# Fitting a minibinder to a helix and loop on endolysin

The target was an endolysin, or possibly one domain of it: MAINEQNRKAFLDTLAWSEIGKALLALSDDGYNVICGSTPWKPILFTSYADHPRRLIALNPTLSSTAAGRYQLLARYFDAYKKLLNLPDFSPASQDAIALQQIKERGALADIDAGRFDIAVGKVRNIWASLPGAGYGQRENKLEILRAQFAAAGGMLA

The starting design was an 84-residue minibinder: DDDDDDDEDDEEFEAEFDALFKELESILEELEENGEDDPETTQKVLSLFSRIFKVLFKYFKKSPKGKETLQHFQKFFDYLLANQ

A model of the two together, with the target as the first chain:
Amino acid sequence: MAINEQNRKAFLDTLAWSEIGKALLALSDDGYNVICGSTPWKPILFTSYADHPRRLIALNPTLSSTAAGRYQLLARYFDAYKKLLNLPDFSPASQDAIALQQIKERGALADIDAGRFDIAVGKVRNIWASLPGAGYGQRENKLEILRAQFAAAGGMLA
Amino acid sequence: DDDDDDDEDDEEFEAEFDALFKELESILEELEENGEDDPETTQKVLSLFSRIFKVLFKYFKKSPKGKETLQHFQKFFDYLLANQ
């Protein structure tokens, strides 16, 4: 099985685009310092990567979240993955490592490496709220749009 | 204390700002999806930017949220101009 680092980077970029959005990615540290509830005109950004920011944000009357970073990771999942992967912090490198580990646990790394984008998204959609079919009651992006973003980010489709 | 005055000014700011910017956001999202660039829609966007800046300048000295929002909105506006 050949690892495709270009496809892995493009998939992570696509996840970031899906979770954060083009404007907020450009107006932050490439999404890595974004706290949930942010918009391009009212960003909520943290300043230290030493730890997950652990801020509980009331997104609406019935939903609160600690999601933070480029892939919008909850504080309790950071604690688990920090221990599992022996990570020192919540830096961009640590955030990427966690996202790739989550993808690996769903069996989607081989699909990403091979350019089977639709299959990979289907396997990981329960991890990220913005993916089609995630079912968290939040905005979901269409698969066709995400596939185009993957290609634009340098991903090689099968 | 500044906290009491700031809260009331922030609430006034938010009441005026959010409705206007929500309208602008909706139009910008439709433009991004459809890719249309007609003079009527462009004029609506420019009018909304003008009205939003008027609100931001009304509040930036008396509302901490208004001041912070002006800073962020200026960066957002510069982003839109650079990425049109």
């Amino acid at each position: 099985m050949a690892i495709n680092e270009q496809n892995r980077k493009a998939f992570l970029d696509t996840l970031a685009w899906s979770e954060i959005g083009k404007a907020l990615l450009a107006l932050s540290d490439d999404g890595y310092n974004v706290i949930c509830g942010s918009t391009p005109w009212k960003p909520i950004l943290f300043t230290s990567y030493a730890d997950h920011p652990r801020r509980l944000i009331a997104l609406n009357p019935t939903l609160s979240s600690t999601a933070a970073g480029r892939y919008q990771l909850l504080a309790r999942y950071f604690d688990a993955y920090k221990k599992l992967l022996n990570l020192p912090d919540f830096s961009p490198a640590s955030q990427d490592a966690i996202a790739l580990q989550q993808i690996k646990e769903r069996g989607a790394l081989a699909d990403i490496d091979a350019g089977r984008f639709d299959i990979a998204v289907g396997k990981v959609r329960n991890i990220w709220a913005s993916l089609p079919g995630a079912g968290y009651g939040q905005r979901e992006n269409k698969l066709e749009i995400l596939r185009a973003q993957f290609a634009a980010a340098g991903g090689m489709l099968a | 204390d500044d906290d009491d005055d700031d809260d009331e000014d922030d609430e006034e700011f938010e009441a005026e700002f959010d409705a206007l910017f929500k309208e602008l956001e909706s139009i910008l999202e439709e433009l991004e999806e459809n890719g249309e660039d007609d003079p009527e829609t462009t004029q609506k966007v420019l009018s909304l930017f003008s009205r939003i800046f008027k609100v931001l300048f009304k509040y930036f000295k008396k509302s901490p949220k208004g001041k912070e929002t002006l800073q962020h909105f200026q960066k957002f506006f510069d982003y839109l101009l650079a990425n049109q």

Every structure described here, and every gain or loss, was a computational estimate rather than a measurement.

The site had two parts: a helical patch bearing target Ala23, Ala26 and Leu27, and a loop running through target Pro40, Trp41, Lys42 and Pro43. From the binder's first helix, Phe17, Phe21 and Glu25 lay against target Trp41, while target Lys42 met binder Phe17 and formed a salt bridge with binder Asp18. From the binder's third helix, His72 rested on target Trp41 and Pro43, Phe76 spanned target Leu27, Pro40 and Trp41, and Tyr79 covered the helical patch.

Each trial was made from, and compared with, the best design so far, here called the parent sequence. Changes were carried forward only when the variant came out ahead.

## Trial 1: Glu25Leu and His72Phe

Glu25Leu with His72Phe came out behind in the prediction. Both original residues had touched target Trp41, and the histidine also reached target Pro43. Greasier side chains might seem natural beside an indole and a proline, but the variant could not be placed reliably. Polarity may have mattered at either position.

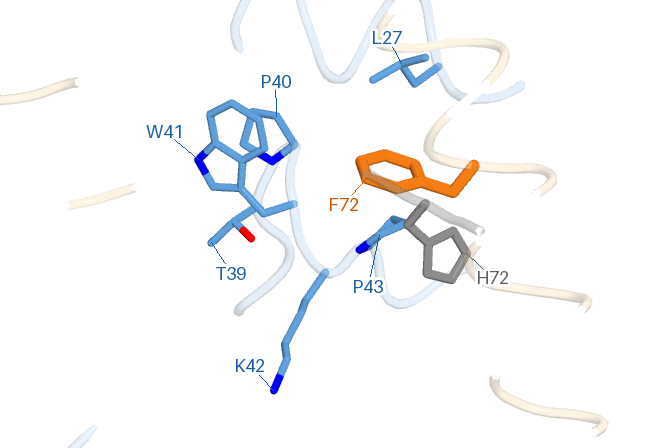
His72Phe, with the old side chain gray, the new one orange, and target residues including Trp41 and Pro43 blue. Here and below, any dashes link polar atoms that lie close in one sampled model; the text follows the consensus of the predictions, so the two can differ.

## Trial 2: Phe21Tyr and Phe76Met

The modelled interface deteriorated with Phe21Tyr and Phe76Met. The first change added a hydroxyl to a ring lying on target Trp41, and the second replaced the ring between the target's helix and loop with a flexible chain. No dependable pose emerged, and either change could have been responsible.

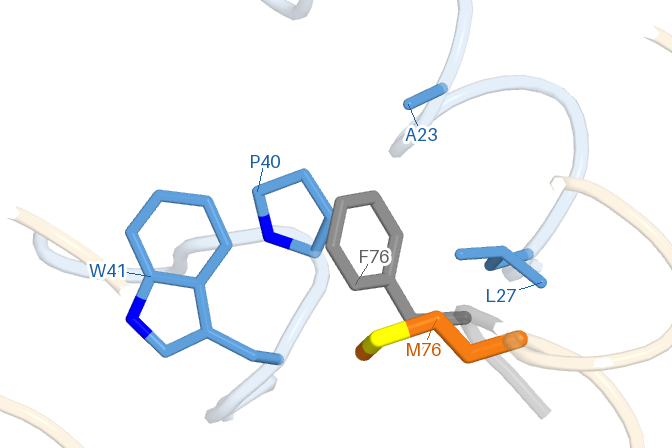
Phe76Met beside target Ala23, Leu27, Pro40 and Trp41.

## Trial 3: Phe21Tyr and Lys75Pro

Paired with Lys75Pro, Phe21Tyr again fell behind in the prediction. Binder Lys75 had only grazed target Leu27, so there was little direct contact to lose, yet the binding mode became uncertain. Proline lacks the amide hydrogen a helix uses, and it may have distorted the binder next to Phe76.

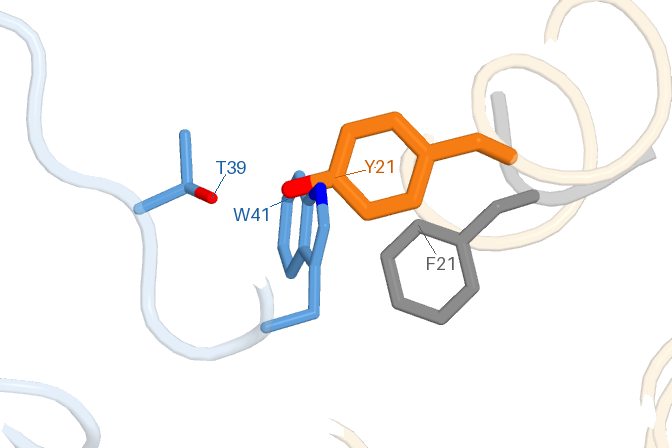
Phe21Tyr near target Thr39 and Trp41, with the variant laid onto the earlier design's pose.

## Trial 4: His72Ile and Phe76Leu

His72Ile and Phe76Leu together made the modelled interface worse. The two rings had covered target Leu27, Pro40, Trp41 and Pro43 between them, and without them the binder had no convincing placement. Branched aliphatic groups probably made poor substitutes for flat faces against proline and tryptophan.

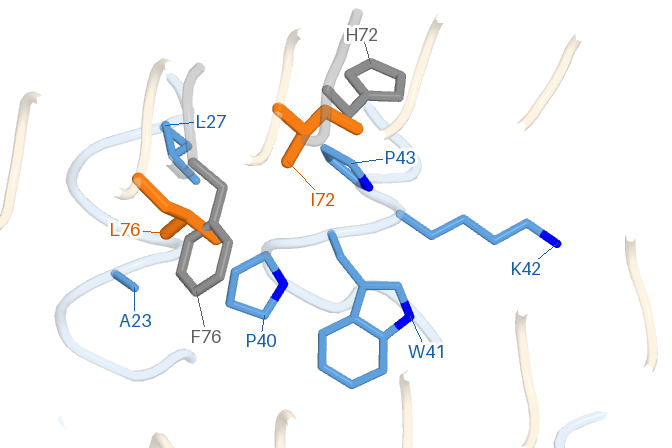
Phe76Leu and His72Ile among target residues including Leu27, Pro40, Trp41 and Pro43.

## Trial 5: Phe73Ile and Phe76Met

The prediction put Phe73Ile with Phe76Met behind the parent sequence. Binder Phe73 had touched target Trp41 only lightly, whereas binder Phe76 was central, and the new contacts could not be assigned. Every variant lacking a ring at position 76 had lost, which suggested a need for one, although that change was never made alone.

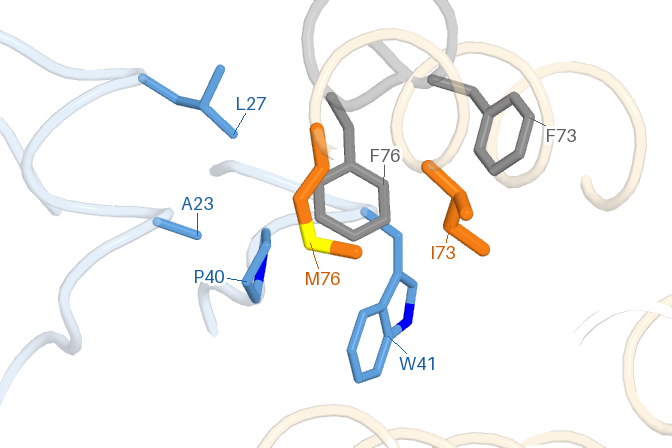
Phe76Met and Phe73Ile with target Ala23, Leu27, Pro40 and Trp41.

## Trial 6: Phe21Leu and Tyr79Asp

With Phe21Leu and Tyr79Asp, the modelled interface deteriorated. Binder Tyr79 had covered target Ala23, Ala26 and Leu27, whose side chains offer nothing to a short carboxylate that is costly to strip of water. The leucine also removed an aromatic partner of target Trp41. Both were plausible costs, but there was no trustworthy pose in which to check them.

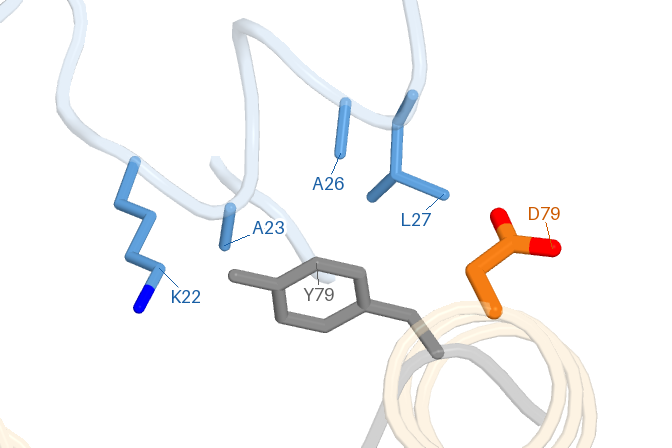
Tyr79Asp facing target Lys22, Ala23, Ala26 and Leu27.

## Trial 7: Phe21Tyr and Glu32Gln

Phe21Tyr with Glu32Gln came out ahead in the prediction, and both changes entered the parent sequence. The binder shifted on the site. Its residue 21 left target Trp41 and merely brushed target Lys42, and its Glu25 also lost the indole. Further along the first helix, Leu28 and the new Gln32 took up contact with target Trp41, where Glu32 had lacked any steady partner. Binder Glu36, in a loop, now lay against target Lys22 and hydrogen-bonded to its backbone.

A neutral amide should sit against an indole more comfortably than a carboxylate. Since Phe21Tyr had appeared in two losing pairs, the glutamine was the likelier contributor, though the tyrosine may have encouraged the shift.

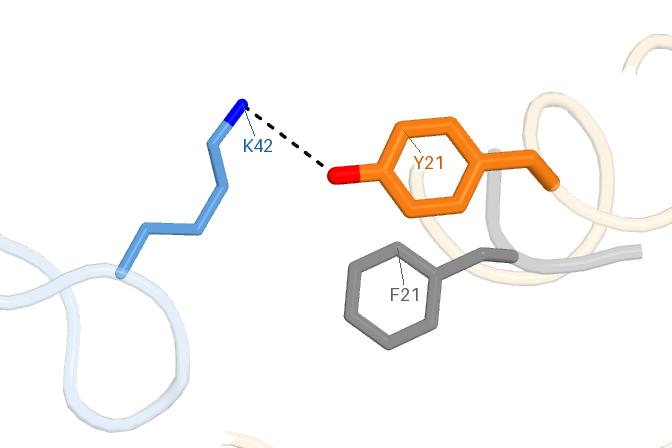
Phe21Tyr near target Lys42, with the old binder laid onto the new pose.

## Trial 8: Glu36Gly and His72Tyr

Glu36Gly and His72Tyr left the design behind its new parent sequence in the prediction. Binder Glu36 had hydrogen-bonded to the backbone of target Lys22 and Ala23, and binder His72 had rested on target Pro43. The variant's placement was unresolved. Glycine removed a side chain and may have loosened the binder's loop, while tyrosine may have been too large beside the proline.

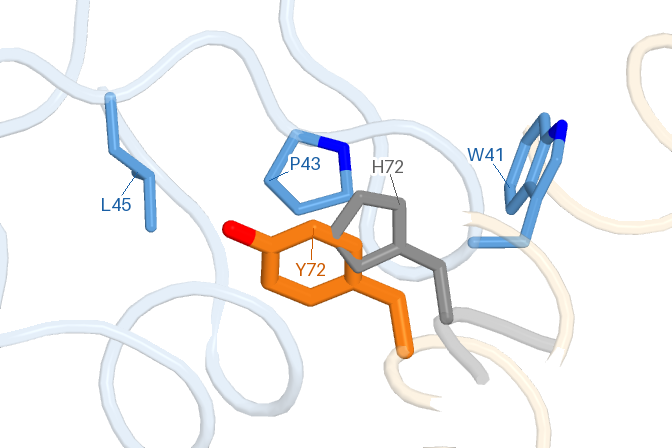
His72Tyr beside target Trp41, Pro43 and Leu45.

## Trial 9: Asp37Arg and Tyr79Trp

The modelled interface deteriorated when Asp37Arg accompanied Tyr79Trp. Binder Asp37 had just reached target Lys22, and binder Tyr79 had covered that lysine along with target Ala23, Ala26 and Leu27. Arginine could have been repelled by the lysine, or the larger ring could have fitted badly. With no reliable pose, this trial could not distinguish the two.

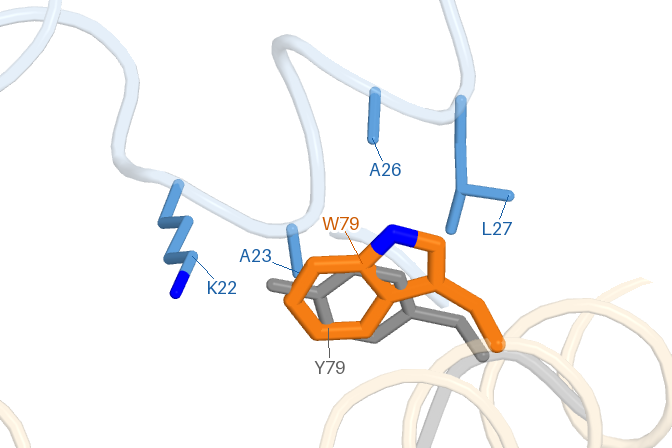
Tyr79Trp with target Lys22, Ala23, Ala26 and Leu27.

## Trial 10: Leu28Ile and Phe73Lys

Leu28Ile with Phe73Lys came out far behind in the prediction. In the shifted pose, binder Leu28 and Phe73 both pressed on target Trp41, from different helices. The variant found no clear binding mode. Reshaping one partner and putting a charge on the other probably spoiled the nonpolar seat for the indole.

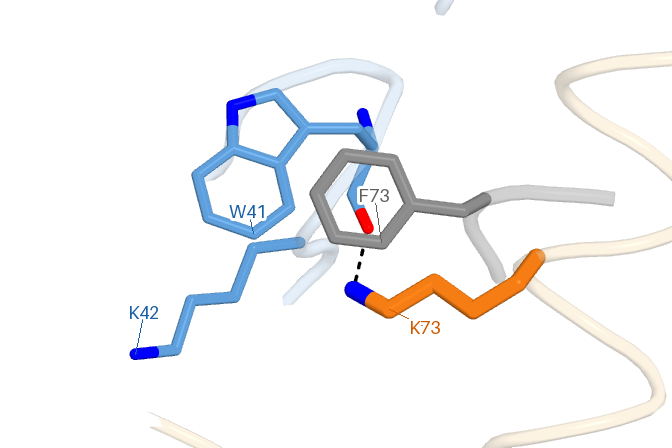
Phe73Lys next to target Trp41 and Lys42.

## Trial 11: Glu16Lys and Tyr79Trp

The modelled interface improved with Glu16Lys and Tyr79Trp, and both were carried forward. Binder Trp79 lay on target Lys22, Ala23 and Ala26, giving up the tyrosine's contact with target Leu27. A broad indole plausibly suited the small alanines and the lysine's aliphatic stem. Binder residue 16 had no lasting target contact before or after, though its charge reversal could have acted indirectly. Tryptophan was evidently tolerated, which turned suspicion in trial 9 toward Asp37Arg.

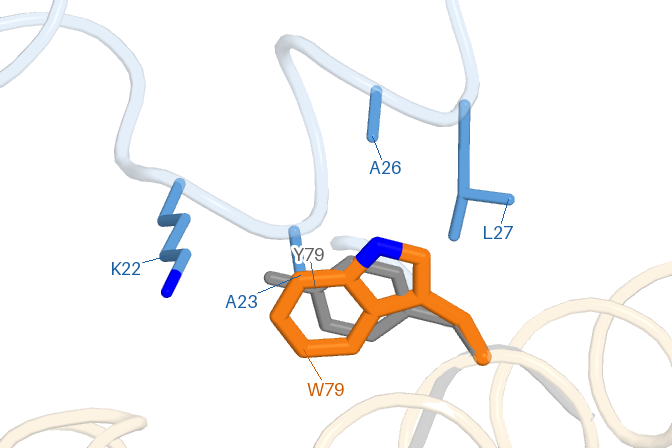
Tyr79Trp against target Lys22, Ala23, Ala26 and Leu27.

## Trial 12: Leu70Ile and Phe76Tyr

Leu70Ile with Phe76Tyr moved ahead in the prediction and became the parent sequence. Binder Tyr76 kept the phenylalanine's contacts with target Ala23, Leu27, Pro40 and Trp41, while binder residue 70 stayed out of steady contact. Binder Glu36 actually lost its hydrogen bonds to the backbone of target Lys22 and Ala23, and its packing against that alanine. The bridging ring was preserved, but the contacts did not explain the gain.

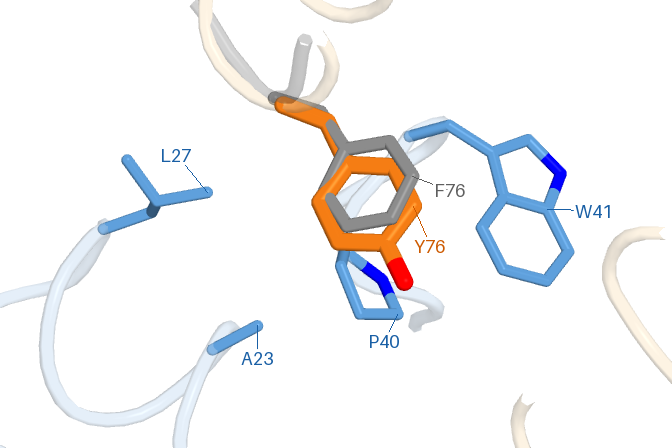
Phe76Tyr amid target Ala23, Leu27, Pro40 and Trp41.

## Trial 13: Ala19Asp and His72Asn

Ala19Asp and His72Asn made the modelled interface deteriorate. Binder Asn72 still touched target Pro43, binder residue 19 had no steady partner in either form, and binder Glu36 regained contact with target Ala23. The small amide may have covered the proline less well than a ring, or aspartate, a poorer helix former than alanine, may have weakened the first helix.

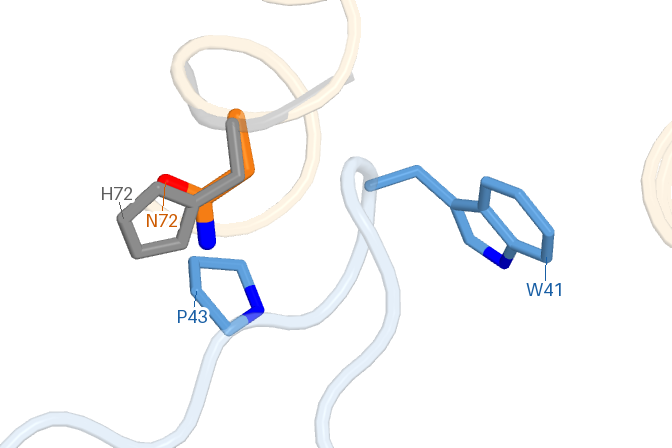
His72Asn beside target Trp41 and Pro43.

## Trial 14: Ile70Leu and His72Asn

Combining the reversion Ile70Leu with His72Asn also came out behind in the prediction. Once more the asparagine retained the contact with target Pro43, and binder residue 70 made no steady contact. His72Asn was common to this loss and the previous one, making it the simplest explanation, although neither trial isolated it.

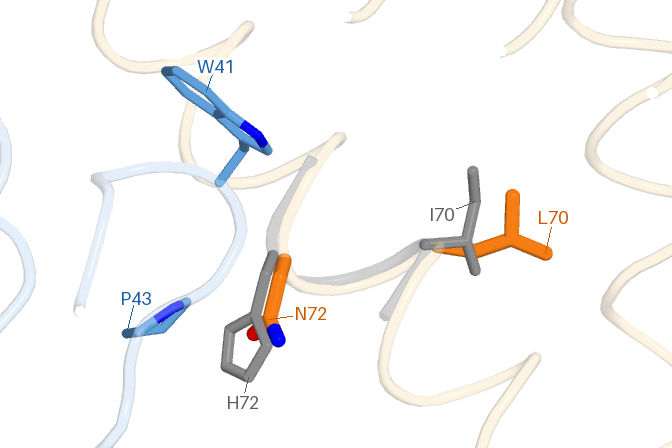
His72Asn and Ile70Leu, shown with target Trp41 and Pro43.

## Trial 15: Glu29Tyr and Tyr76Phe

Glu29Tyr with the reversion Tyr76Phe trailed the parent sequence in the prediction. Binder Glu29 had only skimmed target Trp41, whereas Tyr29 lay against target Thr39 and Trp41. Binder Phe76 kept the same partners as the tyrosine, and binder Glu36 recovered its hydrogen bonds to the backbone of target Lys22 and Ala23. These added contacts did not account for the loss. The result fitted a preference for tyrosine at position 76, but a cost from Tyr29 was equally possible.

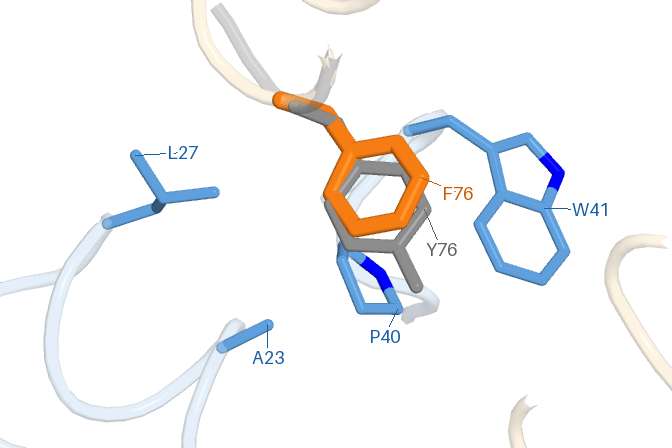
Tyr76Phe with target Ala23, Leu27, Pro40 and Trp41.

## The final design and what the target wants

The best design was the one from trial 12: DDDDDDDEDDEEFEAKFDALYKELESILEELQENGEDDPETTQKVLSLFSRIFKVLFKYFKKSPKGKETIQHFQKYFDWLLANQ

It carried Glu16Lys, Phe21Tyr, Glu32Gln, Leu70Ile, Phe76Tyr and Tyr79Trp. It came out far ahead of the starting design in the prediction, with a confidently modelled interface.

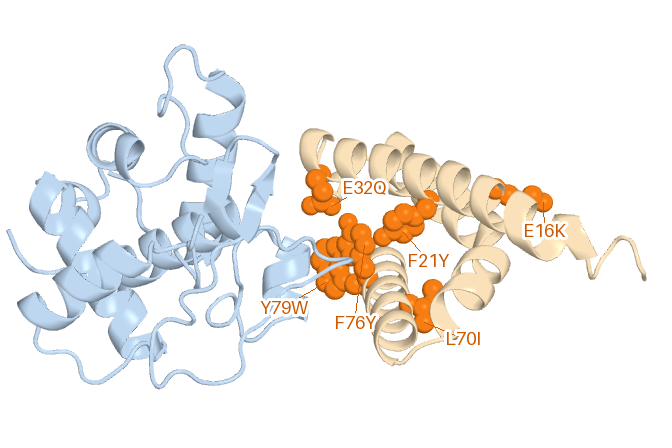
The whole final complex, with the target pale blue, the binder pale orange, and side chains that differ from the start as orange spheres.

The predictions favored a binder that surrounded target Trp41 with uncharged side chains from two helices: aliphatic Leu28, the amide of Gln32, and aromatic Phe73 and Tyr76. They favored a ring at binder position 76 to join the target's loop to its helical patch, and a broad aromatic at binder position 79 over target Lys22, Ala23 and Ala26. At the loop, binder Glu25 formed a salt bridge with target Lys42, and binder His72 covered target Pro43. No variant that replaced this histidine came out ahead.

Because changes came in pairs, the warnings remained inferences. The predictions went against designs with a charge at binder position 73 or 79, a nonaromatic residue at 76, proline within the third helix, or arginine near target Lys22. Extra contacts alone did not secure a gain, and the best design did without the hydrogen bonds from binder Glu36 while keeping its rings against both parts of the site.